Client: What surface does this minibinder cover on its target, an archaeal CBS domain-containing protein?

Target sequence: MAKKMRAPVLLNHNMLVKEVMQTDLITAKFDTSLVDTIAILKEKGISGLVVLDNIGEFVGVVSALDIFKAVNEGDRVENLVVDDVMTPFTITIFHDASIADAALTMMENNIHRLVVTESPTSKKPVGIVTSTDLINNLI

Starting binder: MTRKERMIKALEELIKNGYARQARRLKKLEEMKEAADPEDEEYLKGLKFYEEMFSKEAEALKLQAAALRKDIEELEKQ

Predicted starting complex, target first:
């Protein structure tokens, strides 16, 4: 008997993103100074922030790597705001999506976190889900 | 590149990559159907789950893409 190909959805596929996501979002506005942004990353012990516009809508994410890239290119941190260095409009996931979909999406895009929204058309972030969140619920 | 141009490009890439991901998932679904053993109930349950997930995410992408195109139009006006 030939070996069977397993279906790719073996994580707790009945679980939804909203059941494992972090809802206490740490955010910055797009015009926040990079100095202040670095302070937030240090104070919270995190490597990235969700970026919002003036009406609280998602416009991107900023990471320590984004900041390092700007510094490596010779830019002075004191002269920059989040909007200058962020990754705009990163991929999001719907809060009612399965954790299997979240895992596939992370693998397909080689990323470790997804901003979560309430619907495909919503611009308001309601959470963030990470690969660690998914692993904590694997077994 | 201006801020407006960066935002439009990012939105266009998001739409493009969404449909590219959908196409990859569809191909995987067809491969799973070809490999299916009609007597392997566990495999068939997994296949059905993947089909349902694919269908749900395809509808979500359609709605999202329409909204993102509207955002692009708005940015182009201003």
């Amino acid at each position: 008997m030939a070996k069977k190909m397993r279906a790719p959805v073996l994580l707790n596929h009945n679980m939804l993103v909203k059941e494992v996501m972090q809802t206490d979002l740490i955010t910055a506005k797009f015009d926040t100074s990079l100095v202040d942004t670095i302070a937030i990353l240090k104070e919270k012990g995190i490597s990235g922030l969700v970026v919002l516009d003036n009406i609280g809508e998602f416009v991107g994410v900023v990471s320590a790597l984004d900041i390092f890239k700007a510094v490596n290119e010779g830019d002075r941190v004191e002269n920059l705001v989040v909007d200058d260095v962020m990754t705009p409009f990163t991929i999001t996931i719907f809060h009612d999506a399965s954790i299997a979909d979240a895992a596939l999406t992370m693998m397909e895009n080689n990323i470790h976190r997804l901003v979560v929204t309430e619907s495909p058309t919503s611009k308001k972030p309601v959470g963030i889900v990470t690969s660690t969140d998914l692993i904590n619920n694997l077994i | 590149m201006t801020r407006k141009e960066r935002m439009i490009k990012a939105l266009e890439e998001l739409i493009k990559n969404g449909y590219a991901r959908q196409a990859r998932r569809l191909k995987k679904l067809e491969e799973m159907k070809e490999a299916a053993d009609p007597e392997d109930e566990e495999y068939l349950k997994g296949l059905k789950f993947y089909e349902e997930m694919f269908s749900k995410e395809a509808e979500a992408l359609k709605l999202q893409a329409a909204a993102l195109r509207k955002d692009i139009e708005e940015l182009e006006k201003q």

Consultant: Its two helices span a mix of hydrophobic and charged patches. Helix 1 covers the target's Phe89 and Ile91 and pairs arginines with the acidic Asp83, Asp101 and Glu108. Helix 2 runs from the target's N-terminal segment to Pro120 and Lys123. All structures and binding effects here are computed, with no experiment behind them.

Client: How does the first round, Arg6→His/Leu14→Thr, fare?

Consultant: It ranks far below the starting design, which remains the running best. In helix 1, Arg6 forms a salt bridge with target Asp83 and hydrogen-bonds to its backbone, while Leu14 rests against target Ile91. A mostly neutral histidine and a small, polar threonine could weaken both sites, but the variant has no reliable placement to confirm this.

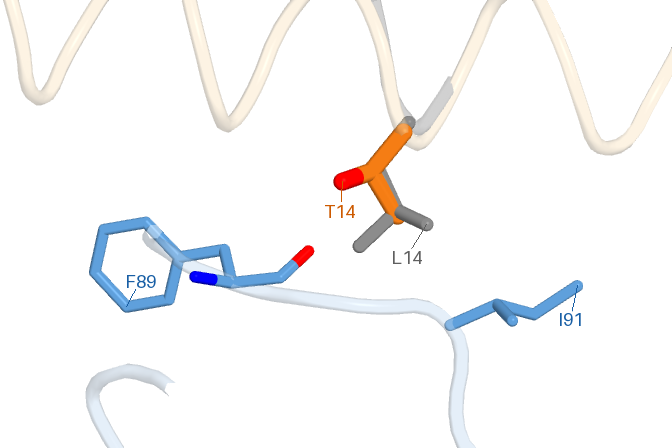
Binder Leu14→Thr is shown near target Phe89 and Ile91, with the old side chain gray, the new one orange and target residues blue. In every panel, a dashed line is a polar contact in that particular model; the text follows the consensus of the predictions, so the two can differ.

Client: What about Asp71→Asn?

Consultant: It is predicted to destabilize the complex greatly. Asp71, late in helix 2, forms a salt bridge with target Lys123. Asparagine is similar in size but neutral, so the missing charge probably explains why no convincing bound structure emerges.

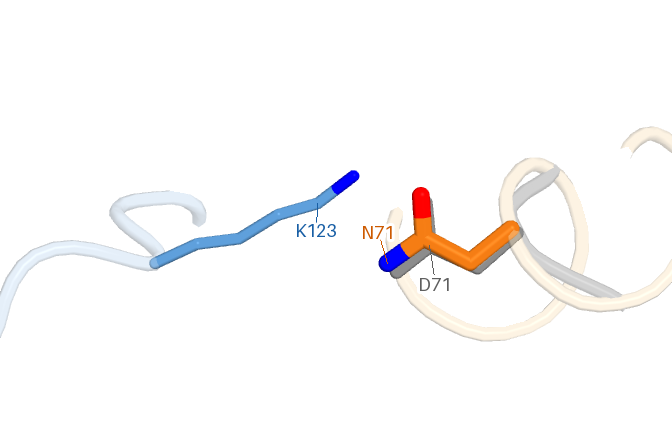
Binder Asp71→Asn appears beside target Lys123.

Client: And Met7→Trp?

Consultant: That ranks far higher and becomes the running best. Methionine at this helix 1 position touches only target Phe89. Tryptophan keeps that contact, reaches target Phe30, Val59 and Met86, and both touches and hydrogen-bonds to Asp83. Its broad ring and NH group seem well suited to a hydrophobic patch with an acidic edge.

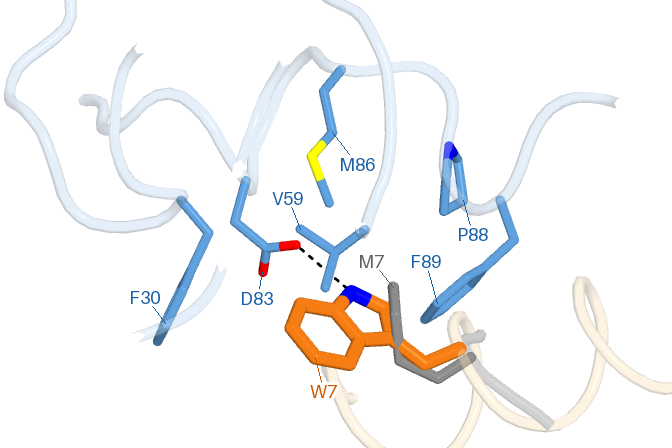
Binder Met7→Trp is drawn among target Phe30, Val59, Asp83, Met86 and Phe89.

Client: What does Arg3→Glu/Ala10→Gly/Leu14→Gly/Glu34→Ala do?

Consultant: It ranks much lower, and its position on the target is uncertain. In the running best, Arg3 meets target Phe30 and Asp83, Ala10 meets Pro88 and Phe89, and Leu14 meets Ile91; binder Glu34 has no steady partner. Glutamate might repel Asp83, and glycines could remove packing and loosen helix 1, but these effects cannot be separated.

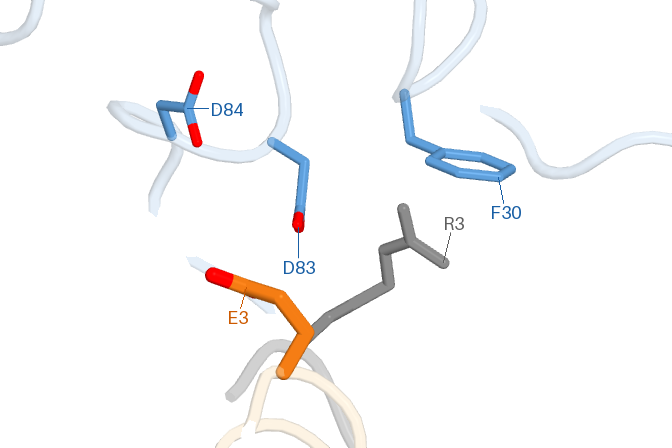
Binder Arg3→Glu is shown with target Phe30, Asp83 and Asp84.

Client: How about Trp7→Met/Gly46→Leu?

Consultant: The pair is predicted to destabilize the complex severely, leaving no dependable arrangement. It gives up tryptophan's broad contacts, yet the starting design docks with Met7, which casts suspicion on Leu46 too. Gly46 in helix 2 just grazes target Ala7, and a leucine may not fit there.

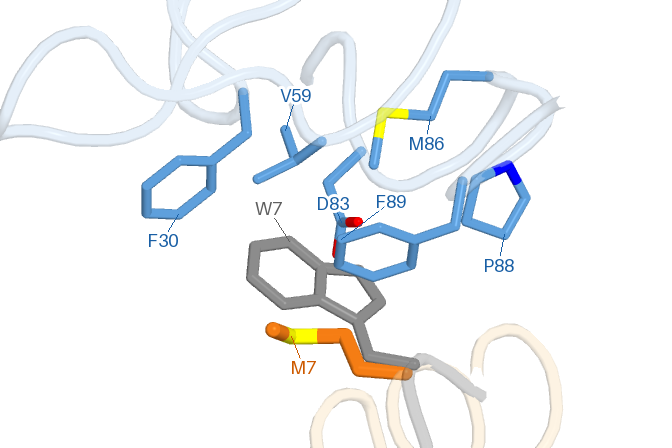
Binder Trp7→Met appears among target Phe30, Val59, Asp83, Met86 and Phe89.

Client: What comes of Arg21→Met/Gln22→His/Arg24→His/Lys45→Glu?

Consultant: This ranks higher, and all four mutations carry forward. In helix 1, Met21 keeps arginine's contact with target Glu108 and adds Ile91, a plausible partner for a flexible hydrophobic chain. The other three positions have no steady target contact before or after. Binder Phe54 also replaces Met53 against target Leu104. Met21 offers the most visible explanation, but it is not tested alone.

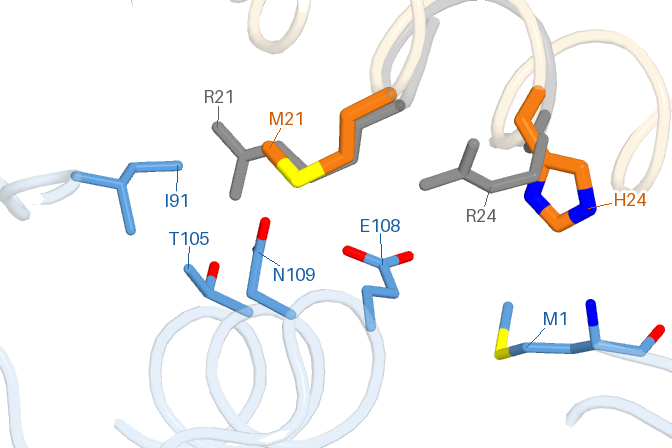
Binder Arg21→Met and Arg24→His are drawn near target Ile91, Thr105, Glu108 and Asn109.

Client: And Arg3→Glu/Trp7→Met/Ala60→Arg/Leu63→Lys?

Consultant: It falls far lower in rank, without a trustworthy bound structure. Binder Arg3 and Trp7 both normally cover target Phe30 and Asp83. In helix 2, Ala60 sits against target Pro120, which Leu63 brushes. Losing the tryptophan probably hurts, and long, charged side chains may suit the proline surface poorly.

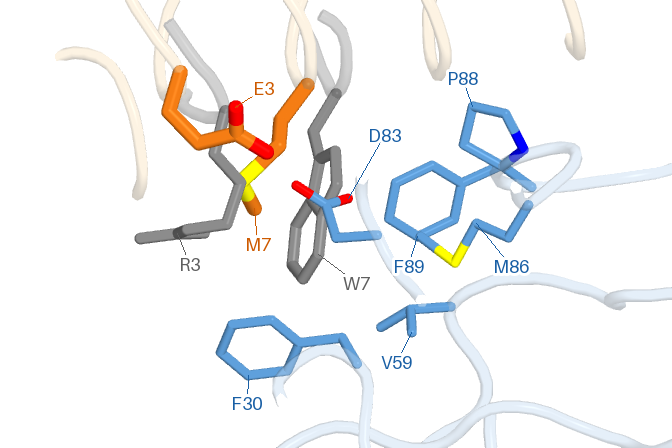
Binder Trp7→Met and Arg3→Glu are shown with target Phe30, Val59, Asp83 and Phe89.

Client: Where does Lys16→Glu/Gly46→Leu land?

Consultant: Far lower in the ranking, with its docking unresolved. Lys16 in helix 1 has no lasting target contact, while Gly46 lies close to target Ala7. A second setback involving Leu46 supports crowding there, although the charge reversal could also contribute.

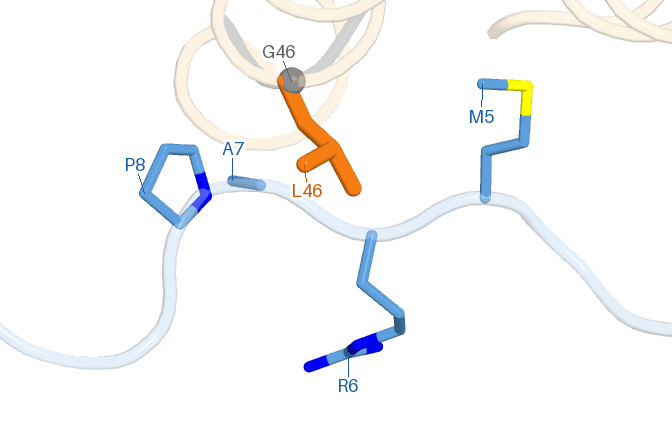
Binder Gly46→Leu appears beside target Met5, Arg6, Ala7 and Pro8.

Client: What happens with Leu63→Phe?

Consultant: Strong destabilization of the complex is predicted. Leu63 only skims target Pro120 and Thr121, and the variant cannot be placed reliably. A rigid ring may be hard to accommodate, but such light contacts do not explain so large a drop.

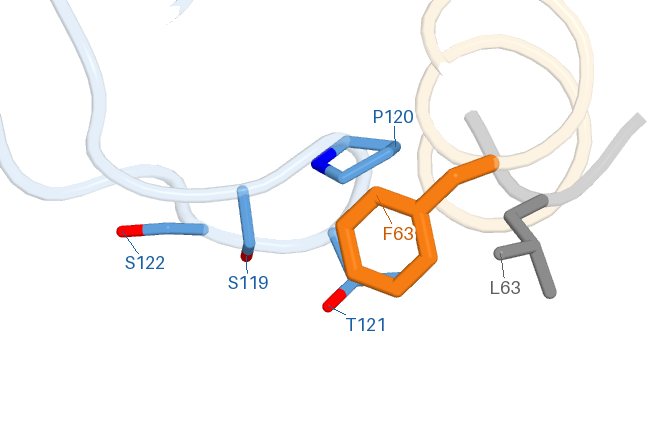
Binder Leu63→Phe is drawn near target Ser119, Pro120, Thr121 and Ser122.

Client: How does Lys28→Ile fare?

Consultant: It ranks about the same and is not kept. Neither side chain makes steady target contact from this helix 1 position. Elsewhere, binder Asn17 gains a hydrogen bond to target Asn109 and binder Tyr43 meets target Arg6, with no clear benefit.

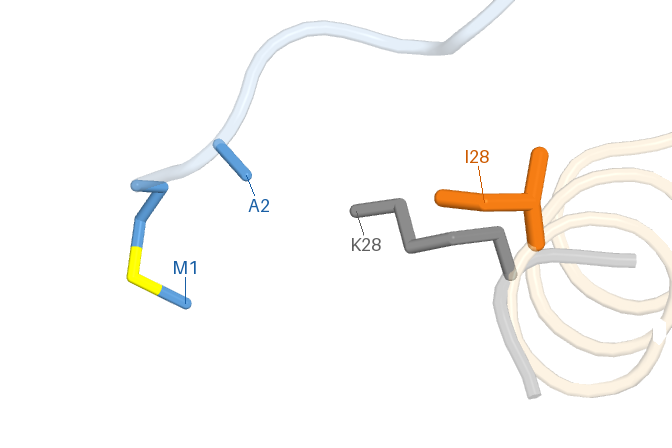
Binder Lys28→Ile is shown with target Met1 and Ala2.

Client: And Glu52→Asp?

Consultant: The rank is essentially unchanged, so the running best stands. This shortens a helix 2 side chain while preserving its charge, and neither version engages the target steadily. Contacts with the target's N-terminal segment shift, gaining at Ala7 and Val9 and losing at Met5.

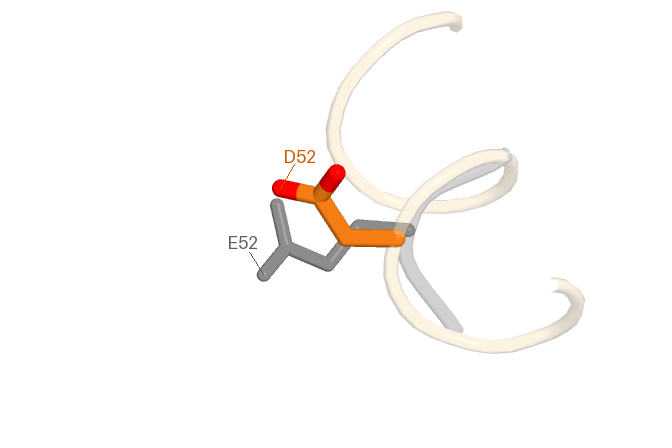
Binder Glu52→Asp appears with no target residue close enough to draw.

Client: What about Arg6→Tyr/Phe49→Leu/Ala60→Val/Asp71→Ser?

Consultant: That round ranks much lower and yields no credible placement. It removes the charges that pair with target Asp83 and Lys123. It also takes an aromatic ring away from target Pro8, His13 and Ala100, and adds bulk beside Pro120. Losing binder Asp71 might suffice, judging from the asparagine result, so the other mutations are hard to assess.

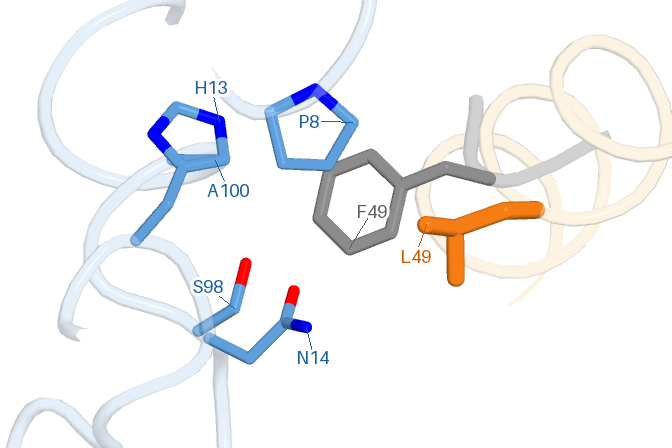
Binder Phe49→Leu is drawn near target Pro8, His13 and Ala100.

Client: What does Arg6→Glu/Asp71→Glu do?

Consultant: It is predicted to destabilize the complex sharply, and its new contacts are uncertain. Glu6 would face target Asp83 with a like charge, replacing a salt bridge. Glu71 keeps the charge that suits target Lys123 but lengthens the reach. Repulsion seems the simpler explanation, though either mutation could matter.

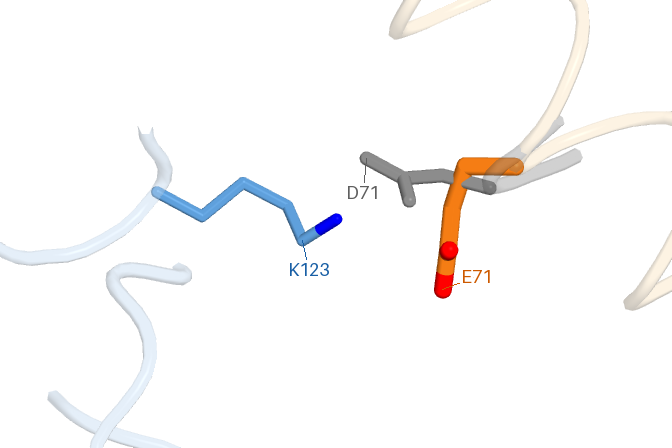
Binder Asp71→Glu is shown beside target Lys123.

Client: How about Arg25→Met?

Consultant: It ranks far lower, with no well-defined complex. From helix 1, Arg25 forms salt bridges with target Asp101 and Glu108 and a hydrogen bond with Thr105. Methionine offers length but cannot replace those interactions. The same swap is tolerated at binder position 21, perhaps because that arginine makes no salt bridge.

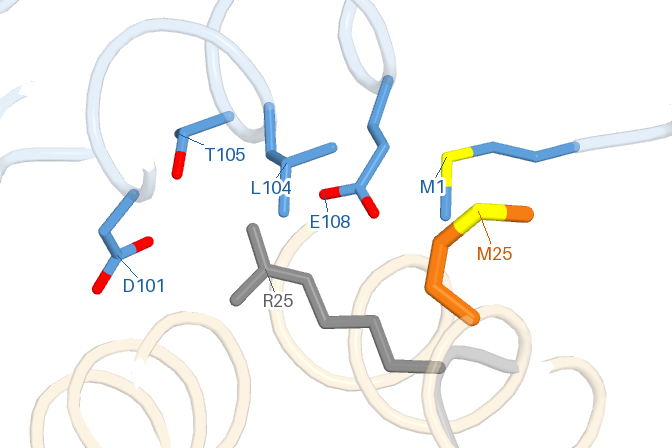
Binder Arg25→Met appears among target Asp101, Leu104, Thr105 and Glu108.

Client: And Lys28→Ile/Glu57→Phe?

Consultant: This pair is predicted to stabilize the complex and becomes the running best. Ile28 now touches target Leu104, where lysine had no steady partner. In helix 2, replacing Glu57 removes a negative charge near target Asp101, although Phe57 makes no lasting target contact itself. Binder Asn17 and His24 gain hydrogen bonds to target Asn109 and Glu108, respectively. Since Ile28 alone changes little, relief of repulsion is a plausible cause, possibly working together with the new packing.

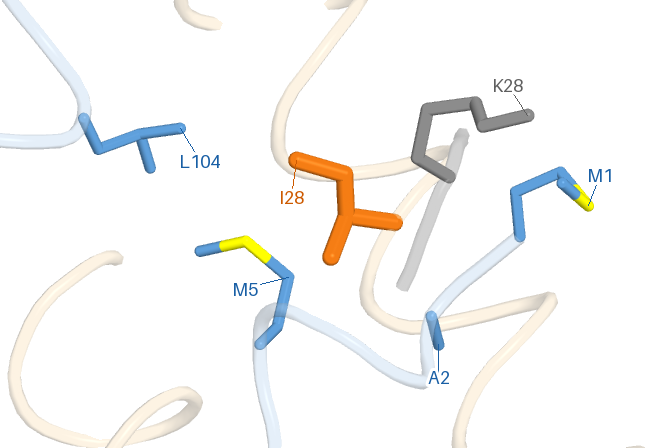
Binder Lys28→Ile is drawn with target Met1, Ala2, Met5 and Leu104.

Client: Where does Arg3→Asn/Arg25→Gln land?

Consultant: It ranks far below the running best and has no reliable docking. Asparagine shortens the side chain lying against target Phe30 and Asp83. Glutamine can form hydrogen bonds but lacks the charge to pair with target Asp101 and Glu108. That fits the methionine result at binder position 25, without clearing Asn3.

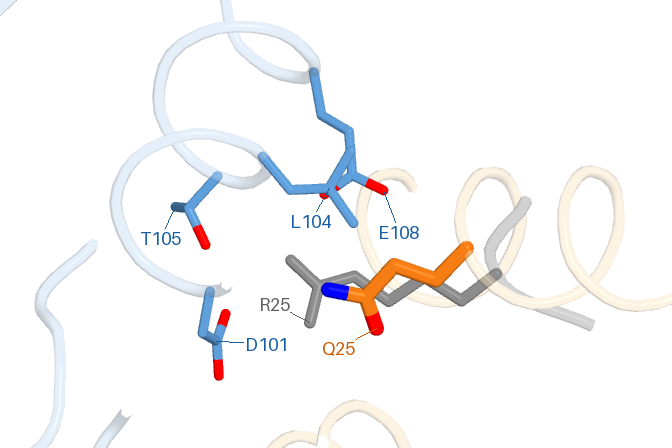
Binder Arg25→Gln is shown near target Asp101, Leu104, Thr105 and Glu108.

Client: What comes of Arg3→Lys/Leu11→Phe/Asn17→Ile/Phe49→Ser?

Consultant: A large destabilization is predicted, with the bound geometry left unclear. Ile17 cannot reproduce asparagine's side-chain hydrogen bonding near target Asn109, and Ser49 offers little to cover target His13 and Ala100. Phe11 might crowd target Phe89, where leucine fits, while Lys3 keeps its charge but changes shape beside target Phe30 and Asp83. No single cause can be assigned.

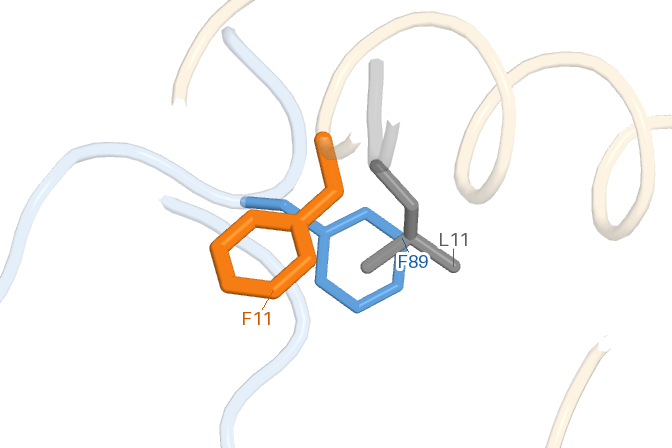
Binder Leu11→Phe appears beside target Phe89.

Client: And Arg3→Tyr/Asp40→Leu/Phe49→Trp/Asp71→Gly?

Consultant: It ranks much lower and cannot be positioned with confidence. The mutations remove two salt bridges: from Asp40 in the binder's loop to target Arg6, and from binder Asp71 to target Lys123. They also put bulky rings beside target Phe30 and His13. The lost charges are likely contributors, but the rings may be too.

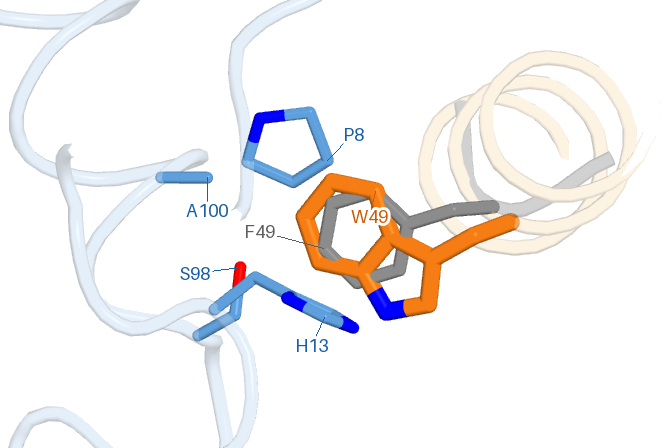
Binder Phe49→Trp is drawn near target Pro8, His13, Ser98 and Ala100.

Client: Which design ranks highest overall?

Consultant: The one carrying Met7→Trp/Arg21→Met/Gln22→His/Arg24→His/Lys28→Ile/Lys45→Glu/Glu57→Phe. It ranks far higher than the start, and its interface is predicted with confidence.

Final binder: MTRKERWIKALEELIKNGYAMHAHRLKILEEMKEAADPEDEEYLEGLKFYEEMFSKFAEALKLQAAALRKDIEELEKQ

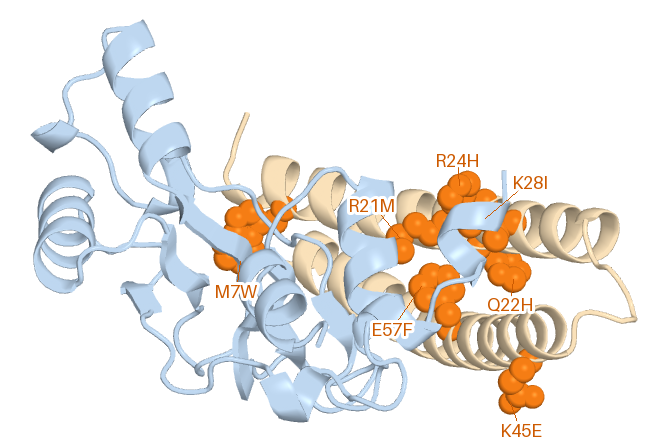
The whole final complex shows the target in pale blue and the binder in pale orange, with side chains that differ from the start as orange spheres.

Client: So what does this target want from a binder?

Consultant: The predictions favor hydrophobic packing flanked by matched charges. Single mutations give the clearest support for three binder residues: Trp7 on the patch around target Phe30 and Phe89, Arg25 between target Asp101 and Glu108, and Asp71 opposite target Lys123.

Combined mutations give more tentative support for binder Arg3 and Arg6 near target Asp83, and for hydrophobic side chains at binder positions 10, 11, 14, 21 and 28, along target Phe89, Ile91 and Leu104. On helix 2, they favor keeping Phe49 against target His13 and Ala100, and a small Ala60 against target Pro120.

The predictions argue against removing the salt bridges or placing acidic side chains beside target Asp83 or Asp101. They also disfavor phenylalanine at binder position 63 and, probably, added bulk at binder Gly46.